# Design review: a minibinder against an archaeal tRNA-intron lyase

The target is tRNA-intron lyase from Archaea.

Target sequence: MEETDTSLAAKFLEAGMGFGQGGSVLFHPLEAAYLAKIGKTSFESFASAEKFAAAQEKKHRGFGFAFAVYFSIRKTGRLARPYAKEKDYFRVYAPGVGRLEQRPQQLVFLHPGKVPSLRTLEEQVKIAHLARLDLIVACGTEKEIKFYKVSAFNF

Starting binder sequence: MDLTEKQLKRAIKALKKSKKPGLTYAPSEDEDEPDIVVLSPSKKAQKRMIKYLEKELKEVQENQ

Backbone model:
Amino acid sequence: MEETDTSLAAKFLEAGMGFGQGGSVLFHPLEAAYLAKIGKTSFESFASAEKFAAAQEKKHRGFGFAFAVYFSIRKTGRLARPYAKEKDYFRVYAPGVGRLEQRPQQLVFLHPGKVPSLRTLEEQVKIAHLARLDLIVACGTEKEIKFYKVSAFNF
Amino acid sequence: MDLTEKQLKRAIKALKKSKKPGLTYAPSEDEDEPDIVVLSPSKKAQKRMIKYLEKELKEVQENQ
């Protein structure tokens, strides 16, 4: 029993999820919802990941779309790391990469609904370029996510 | 990980109310601050996390 509890936290940290301290892990709400949805752990105060996500959506508009994108990326075997304070971005790593010292390959910009304006795309390309990441824009709806790789091109 | 004074207080409060191991939700009342979720796989880990957060809170309060 004791080895199971320590092993679980260590497995999440080894995979690059959350932030560990004293055998506990701090998770972003998206990470926590994912772990509950795939049955690796459960919330004390919510019956399901879906109930937690609904509560999050009421409090933080756009959580449902963000979670759909997060889950879609994780299904490909990639680590996605949400930012603590910037709700519109994930850093995404190569498949099979889970260690904290690995470098991300993409910056995913969440833009539910229509494709962003050209001005917004230019701004986001600059942000990704400064971070030395490929820019992926996630648009559409929870049921039909569209991913676009966006780059500036100069002849 | 740098938590605000409010986040630290809410996380400590939520962990002290926790009845069992698992995901403990520490809601924010401030829309500009993200909620925190803590996984404590055992009561021992939970107590250690509380002690850590209380130390961080004291440090943040002393720097104000």

Every structure here is a computed model, and every change in binding is a model's score of a predicted interface; nothing was measured.

## Strand 1 and the loop before strand 2

The first mutant was Y25V/P34Y, and its modelled interaction with the target was far stronger, so it became the reference. In the starting design, Y25 on strand 1 lay against the target's F46 and F52 and hydrogen-bonded to its Q56. V25 gave up that hydrogen bond and rested on the target's F43 and F52 instead. At position 34, in the loop leading to strand 2, the old proline had only brushed the target's A84. Y34 settled among H28, P29, H60, F63 and K87 of the target. The binder's T24 also gained a hydrogen bond to the target's E44, while its K19 lost a backbone one to the same residue. A broad aromatic side chain probably suits the ring-rich patch around F63, but the two changes came together, so neither could be credited alone.

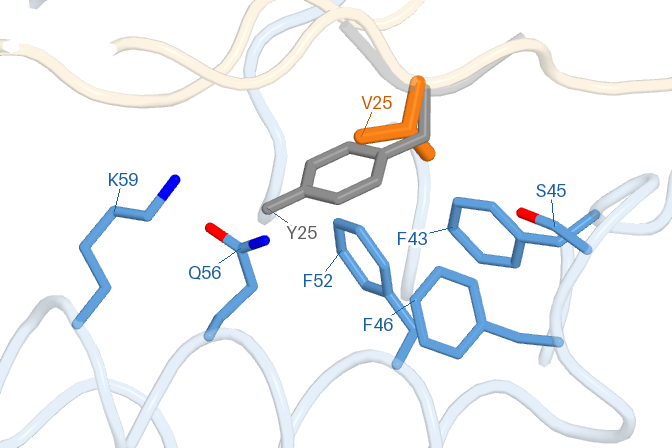
Close-up of Y25V, with the old side chain in gray, the new one in orange and the target's F43, S45, F46, F52, Q56 and K59 in blue. Here and below, any dashes link polar atoms that lie close in one sampled model; only those that persist from model to model count as bonds in the text.

## Helix 1

A11I, made on that reference, was predicted to strengthen binding, and it was carried forward. Position 11 sits on helix 1, and neither the alanine nor the isoleucine had a steady contact with the target. The differences appeared elsewhere: the binder's L3 came to rest on the target's L26, V37 on its F27, and the backbone of L39 hydrogen-bonded to its S24. Against that, the binder's S40 lost its hydrogen bond to S24, and P41 and A45 moved off the target's G23. The contacts do not explain how a residue so far from the target produced the gain.

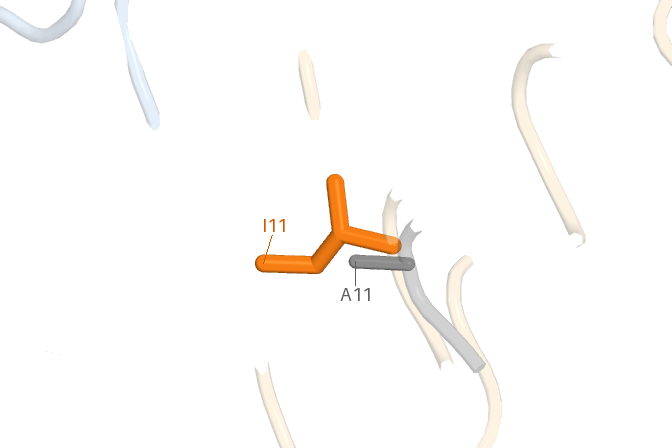
Close-up of A11I on helix 1, where no target residue is close enough to be drawn.

## Positions 25 and 34 together

V25F/Y34H was expected to reduce affinity greatly, and the reference stayed as it was. V25 had rested on the target's F43 and F52, and Y34 on H28, P29, H60, F63 and K87. For the mutant, the model could not settle on a reliable placement of the binder, so there are no new contacts to compare. Phenylalanine is much bulkier than valine, and histidine is smaller and more polar than tyrosine. Either change, or both, could have done the harm.

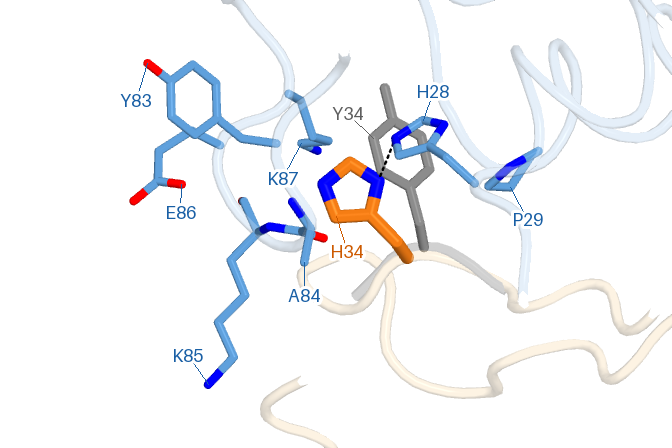
Close-up of Y34H, with the target's H28, P29, Y83, A84, K85, E86 and K87.

## Position 23 and the nearby loop

L23F was predicted to weaken binding, and the reference was kept. L23 sits at the middle of the strand 1 contact, against the target's F27, A32, T41, S42 and F43, and its backbone pairs with S42 and E44. F23 kept the backbone pairing and most of these neighbors, adding L35 and losing the side-chain contact with S42. Farther off, the binder's K44 and R48 both lost their contacts with the target's E2, including R48's salt bridge. The larger ring probably fitted this site less well than leucine, though it was just as greasy.

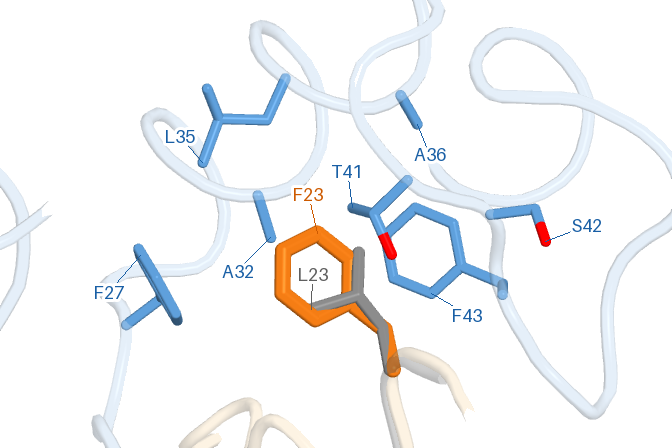
Close-up of L23F, with the target's F27, A32, L35, A36, T41, S42 and F43.

P21K, in the loop before strand 1, gave a far weaker modelled interaction and was dropped. P21 had done little more than graze the target's E44. K21 formed a salt bridge with the target's D5, a sensible pairing of opposite charges. Yet V37 of the binder came away from the target's F27, V38 from L26 and L39 from L8. The new charge pair evidently did not make up for whatever was lost, and those missing greasy contacts may be part of it.

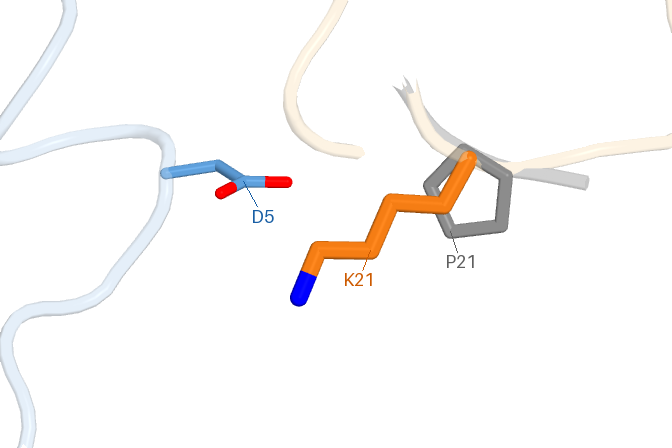
Close-up of P21K, with the target's D5.

With L23E, predicted binding was far weaker, and the reference held. The glutamate hydrogen-bonded to the backbone of the target's E44 and S45 and to the side chain of S45, but it left F27, A32, T41 and S42, and the backbone pairing with S42 and E44 went too. The whole binder shifted on the target. The binder's L3 left L26, S18 lost its hydrogen bond to E44, and V25 left F43. A negative charge is a poor match for a greasy site beside the target's own E44, which probably accounts for much of the drop.

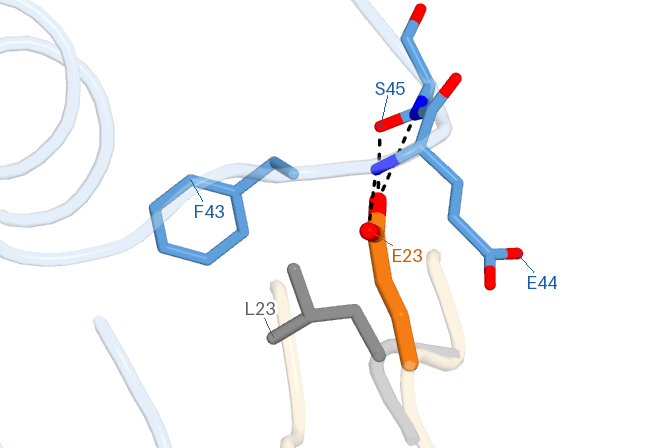
Close-up of L23E, with the old binder laid onto the new pose and the target's F43, E44 and S45.

## Helix 2 and the acidic end of the target

K44R left predicted binding essentially unchanged, so the reference was not replaced. K44, on helix 2, had rested against the target's E2. R44 made only slight contact with M1, E2 and D5, while the binder's R48 exchanged its salt bridge with E2 for one with D5. Both side chains are long and positively charged, which probably explains why this acidic corner of the target accepted either.

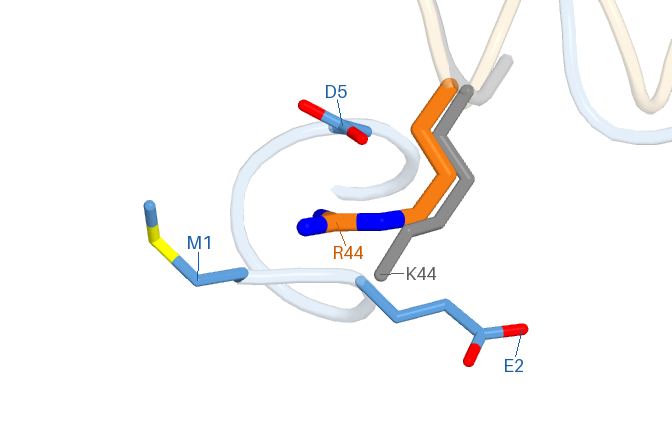
Close-up of K44R, with the target's M1, E2 and D5.

## The N-terminal loop and strand 2

L3M/V38I was expected to reduce affinity, and the reference stayed in place. L3 had lain against the target's Q21 and L26; M3 had no steady contact. I38 kept the valine's place on L26. Elsewhere the binder's S28 lost its backbone hydrogen bond to the target's K59, E31 lost its own to K87, and I36 moved off L26. The missing contacts at position 3 may have contributed, but the pair was not separated.

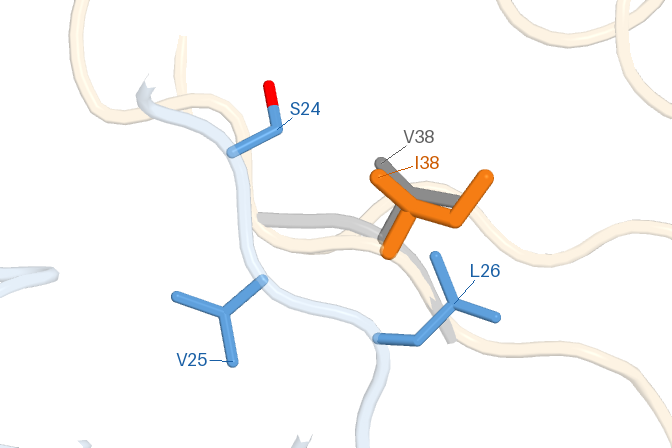
Close-up of V38I, with the target's S24, V25 and L26.

## Position 24 beside E44

T24S was predicted to weaken binding greatly, and it was not adopted. T24, on strand 1, hydrogen-bonded to the target's E44, and S24 of the binder made the same bond. The change removes only a methyl group, and no other contact was seen to change. The contacts therefore do not account for so large a loss, although they show that keeping the hydrogen bond was not enough.

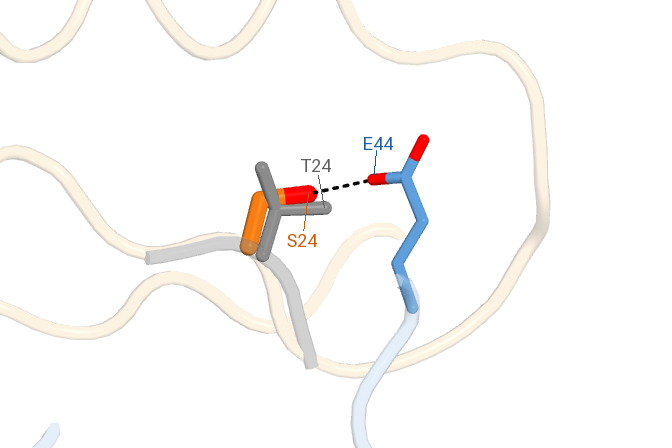
Close-up of T24S, with the target's E44.

## The binder's first residue and the K59 contact

M1Y/D35I made the modelled interaction far weaker, leaving the reference unchanged. In the reference, M1 rested on the target's F19, while D35, in the loop before strand 2, hydrogen-bonded to Q56 and formed a salt bridge with K59. The model gave no dependable placement for the mutant. Isoleucine cannot form either of D35's polar contacts, a likely source of harm, but the effect of M1Y cannot be set apart from it.

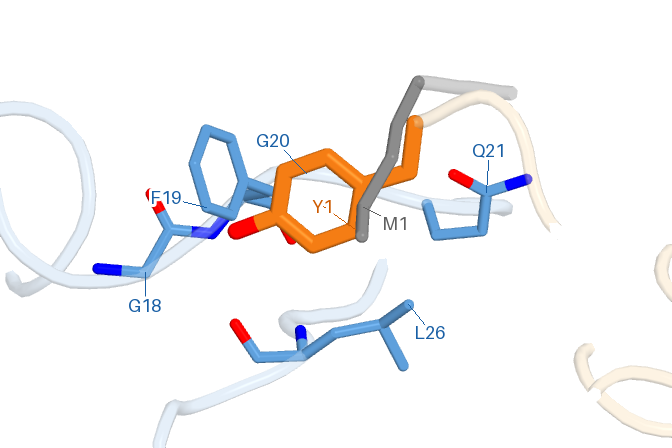
Close-up of M1Y, with the variant laid onto the earlier design's pose and the target's G18, F19, G20, Q21 and L26.

## Position 18 and the middle of strand 2

For S18G/L39I, predicted binding was far weaker, and the reference was retained. S18 had hydrogen-bonded to the target's E44. L39, on strand 2, had lain against L8, A9, F12 and V25, with backbone hydrogen bonds to S24 and V25. No trustworthy pose emerged for the mutant. Glycine has no side chain to reach E44, and isoleucine is shaped differently from leucine, but the blame cannot be divided between them.

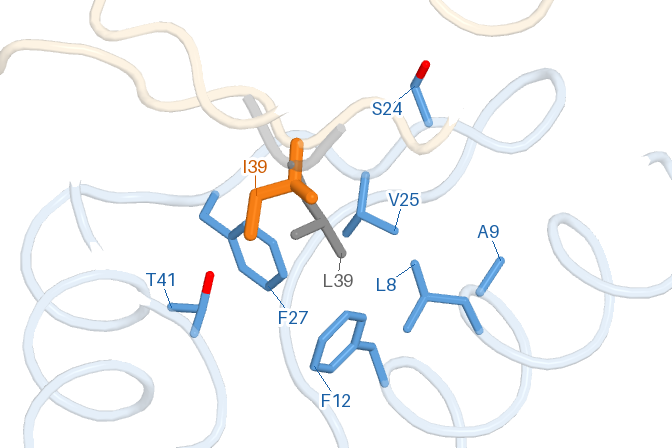
Close-up of L39I, with the target's L8, A9, F12, S24, V25, F27 and T41.

## Position 23 with helix 2

L23E/R48Q was predicted to bind far more weakly, and the reference remained. E23 again hydrogen-bonded around the target's E44 and S45, and the binder again shifted. R48 had formed a salt bridge with the target's E2; the uncharged Q48 lay against G22 instead. Because L23E alone had already caused a large predicted loss, the glutamate probably dominated here too. What R48Q added cannot be read from this pair.

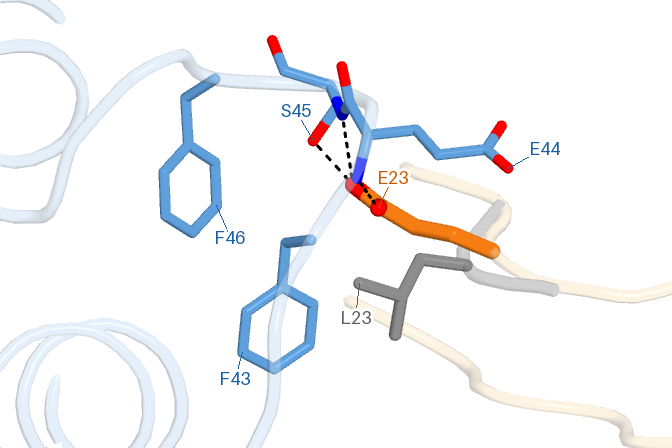
Close-up of L23E in the L23E/R48Q mutant, with the old binder laid onto the new pose and the target's F43, E44, S45 and F46.

## Positions 3 and 34

L3M/Y34Q gave a weaker modelled interaction, so the reference was kept. M3 held on to the target's L26 but not Q21. Q34 stayed against H28 and P29 but lost H60, F63 and K87. Glutamine lacks tyrosine's aromatic ring, which may explain the smaller contact, though the result belongs to both changes.

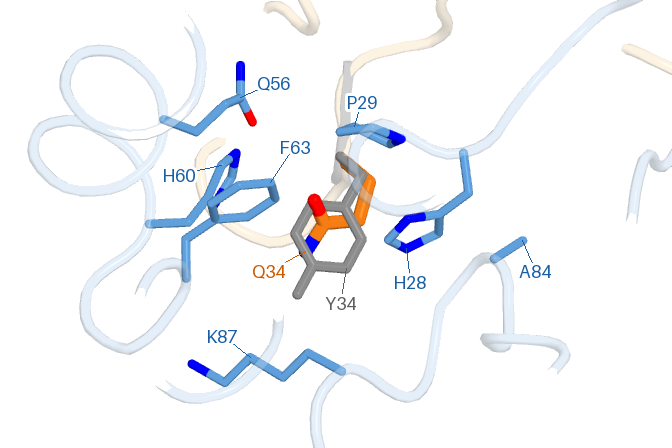
Close-up of Y34Q, with the target's H28, P29, Q56, H60, F63, A84 and K87.

## Position 25 alone

V25Y was expected to reduce affinity greatly, and V25 stayed. This put back the starting design's tyrosine while keeping Y34 and I11. The model found no reliable pose, so its contacts cannot be compared with those of V25 on F43 and F52. The result does isolate position 25: in this background, valine was strongly favored over tyrosine. The smaller side chain probably fits better beside those two rings.

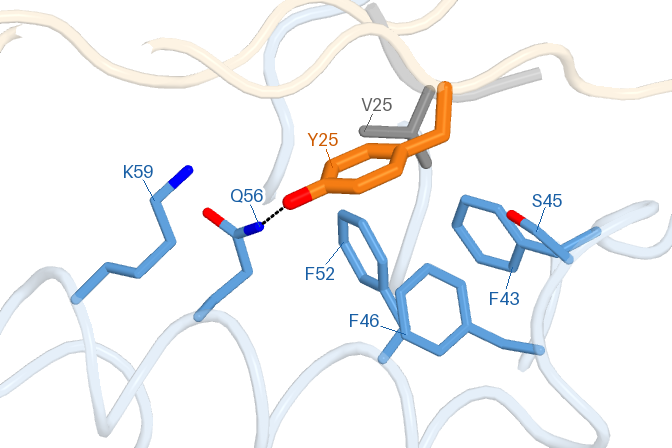
Close-up of V25Y, with the target's F43, S45, F46, F52, Q56 and K59.

## The center of strand 1

L23Q was predicted to weaken binding greatly, and the reference stood. Q23 kept the backbone pairing with the target's S42 and E44, stayed against A32, T41, S42 and F43, and gained hydrogen bonds to T41 and the backbone of A32. It lost only F27. Glutamine is uncharged, so charge cannot be the whole problem at this position; placing a polar side chain among greasy neighbors probably carries a cost of its own.

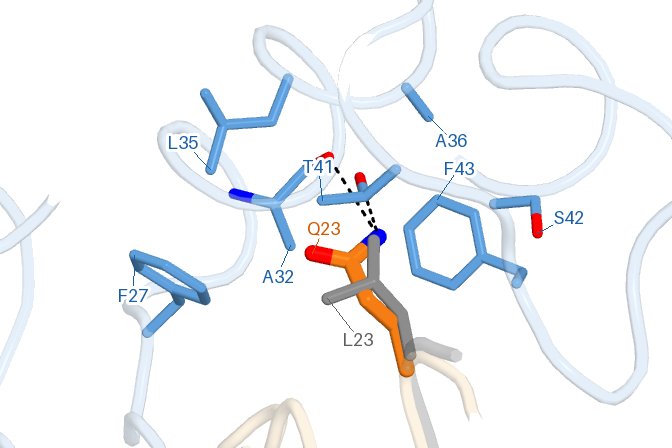
Close-up of L23Q, with the target's F27, A32, L35, A36, T41, S42 and F43.

With L23W/D32N, the modelled interaction was weaker, and the reference was not replaced. W23 kept F27, T41 and F43 but lost A32, S42 and the backbone pairing with S42 and E44. D32, in the loop before strand 2, had only skimmed the target's K87, and N32 made similarly slight contact with H60, K85 and K87. The bulk of tryptophan may have disturbed the strand, but D32N was not tested separately.

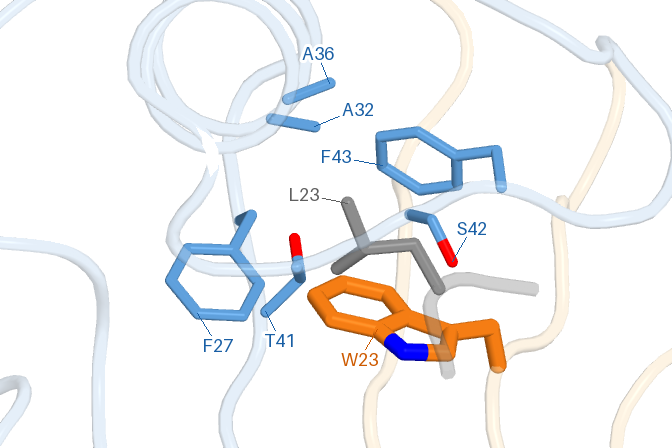
Close-up of L23W, with the target's F27, A32, A36, T41, S42 and F43.

## The best design

The best design overall was the reference carrying Y25V, P34Y and A11I. Its predicted binding was far stronger than the starting design's, and its modelled interface was confident.

Best binder sequence: MDLTEKQLKRIIKALKKSKKPGLTVAPSEDEDEYDIVVLSPSKKAQKRMIKYLEKELKEVQENQ

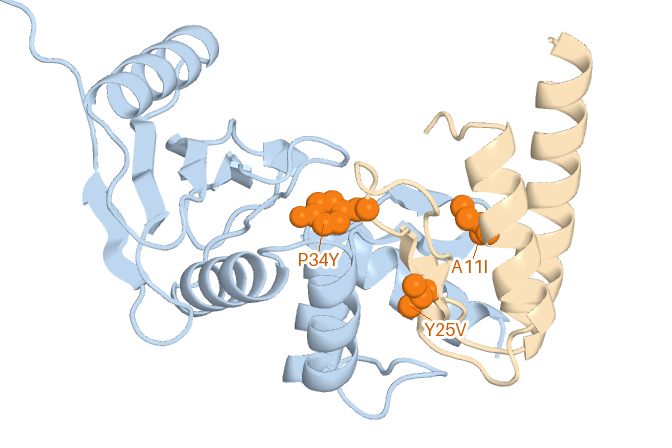
The whole complex, with the target in pale blue, the binder in pale orange and the side chains that differ from the start as orange spheres.

## What this target wants from a binder

The predictions favor a greasy strand 1 center. Leucine at position 23 suits the pocket formed by the target's F27, A32, T41, S42 and F43. Phenylalanine, glutamate and glutamine each did worse alone, and tryptophan did worse alongside D32N. New hydrogen bonds did not rescue the polar replacements, so both polarity and extra bulk are best avoided there.

Next to it, position 25 favors a small greasy residue against F43 and F52: valine clearly outscored tyrosine once Y34 was present. Position 24 favors threonine over serine, for reasons the contacts do not show.

At position 34, a large aromatic side chain looks well matched to H28, P29, H60, F63 and K87. That advice is less certain, because tyrosine arrived with Y25V, and histidine and glutamine were each tried only with another change.

Charge should follow the target's surface. Near E2 and D5, a positive residue at position 44 is favored, and lysine and arginine served equally well. A new positive charge is not always useful, however, as P21K showed; proline is the better choice at 21. Keeping D35 opposite K59 is sensible, though its loss was tested only together with M1Y.

The greasy contacts of L3 and L39 are also worth preserving, with the same caution, since both were changed only in pairs. Finally, isoleucine is favored over alanine at position 11 even without touching the target, a reminder that a residue away from the interface can still matter to the prediction.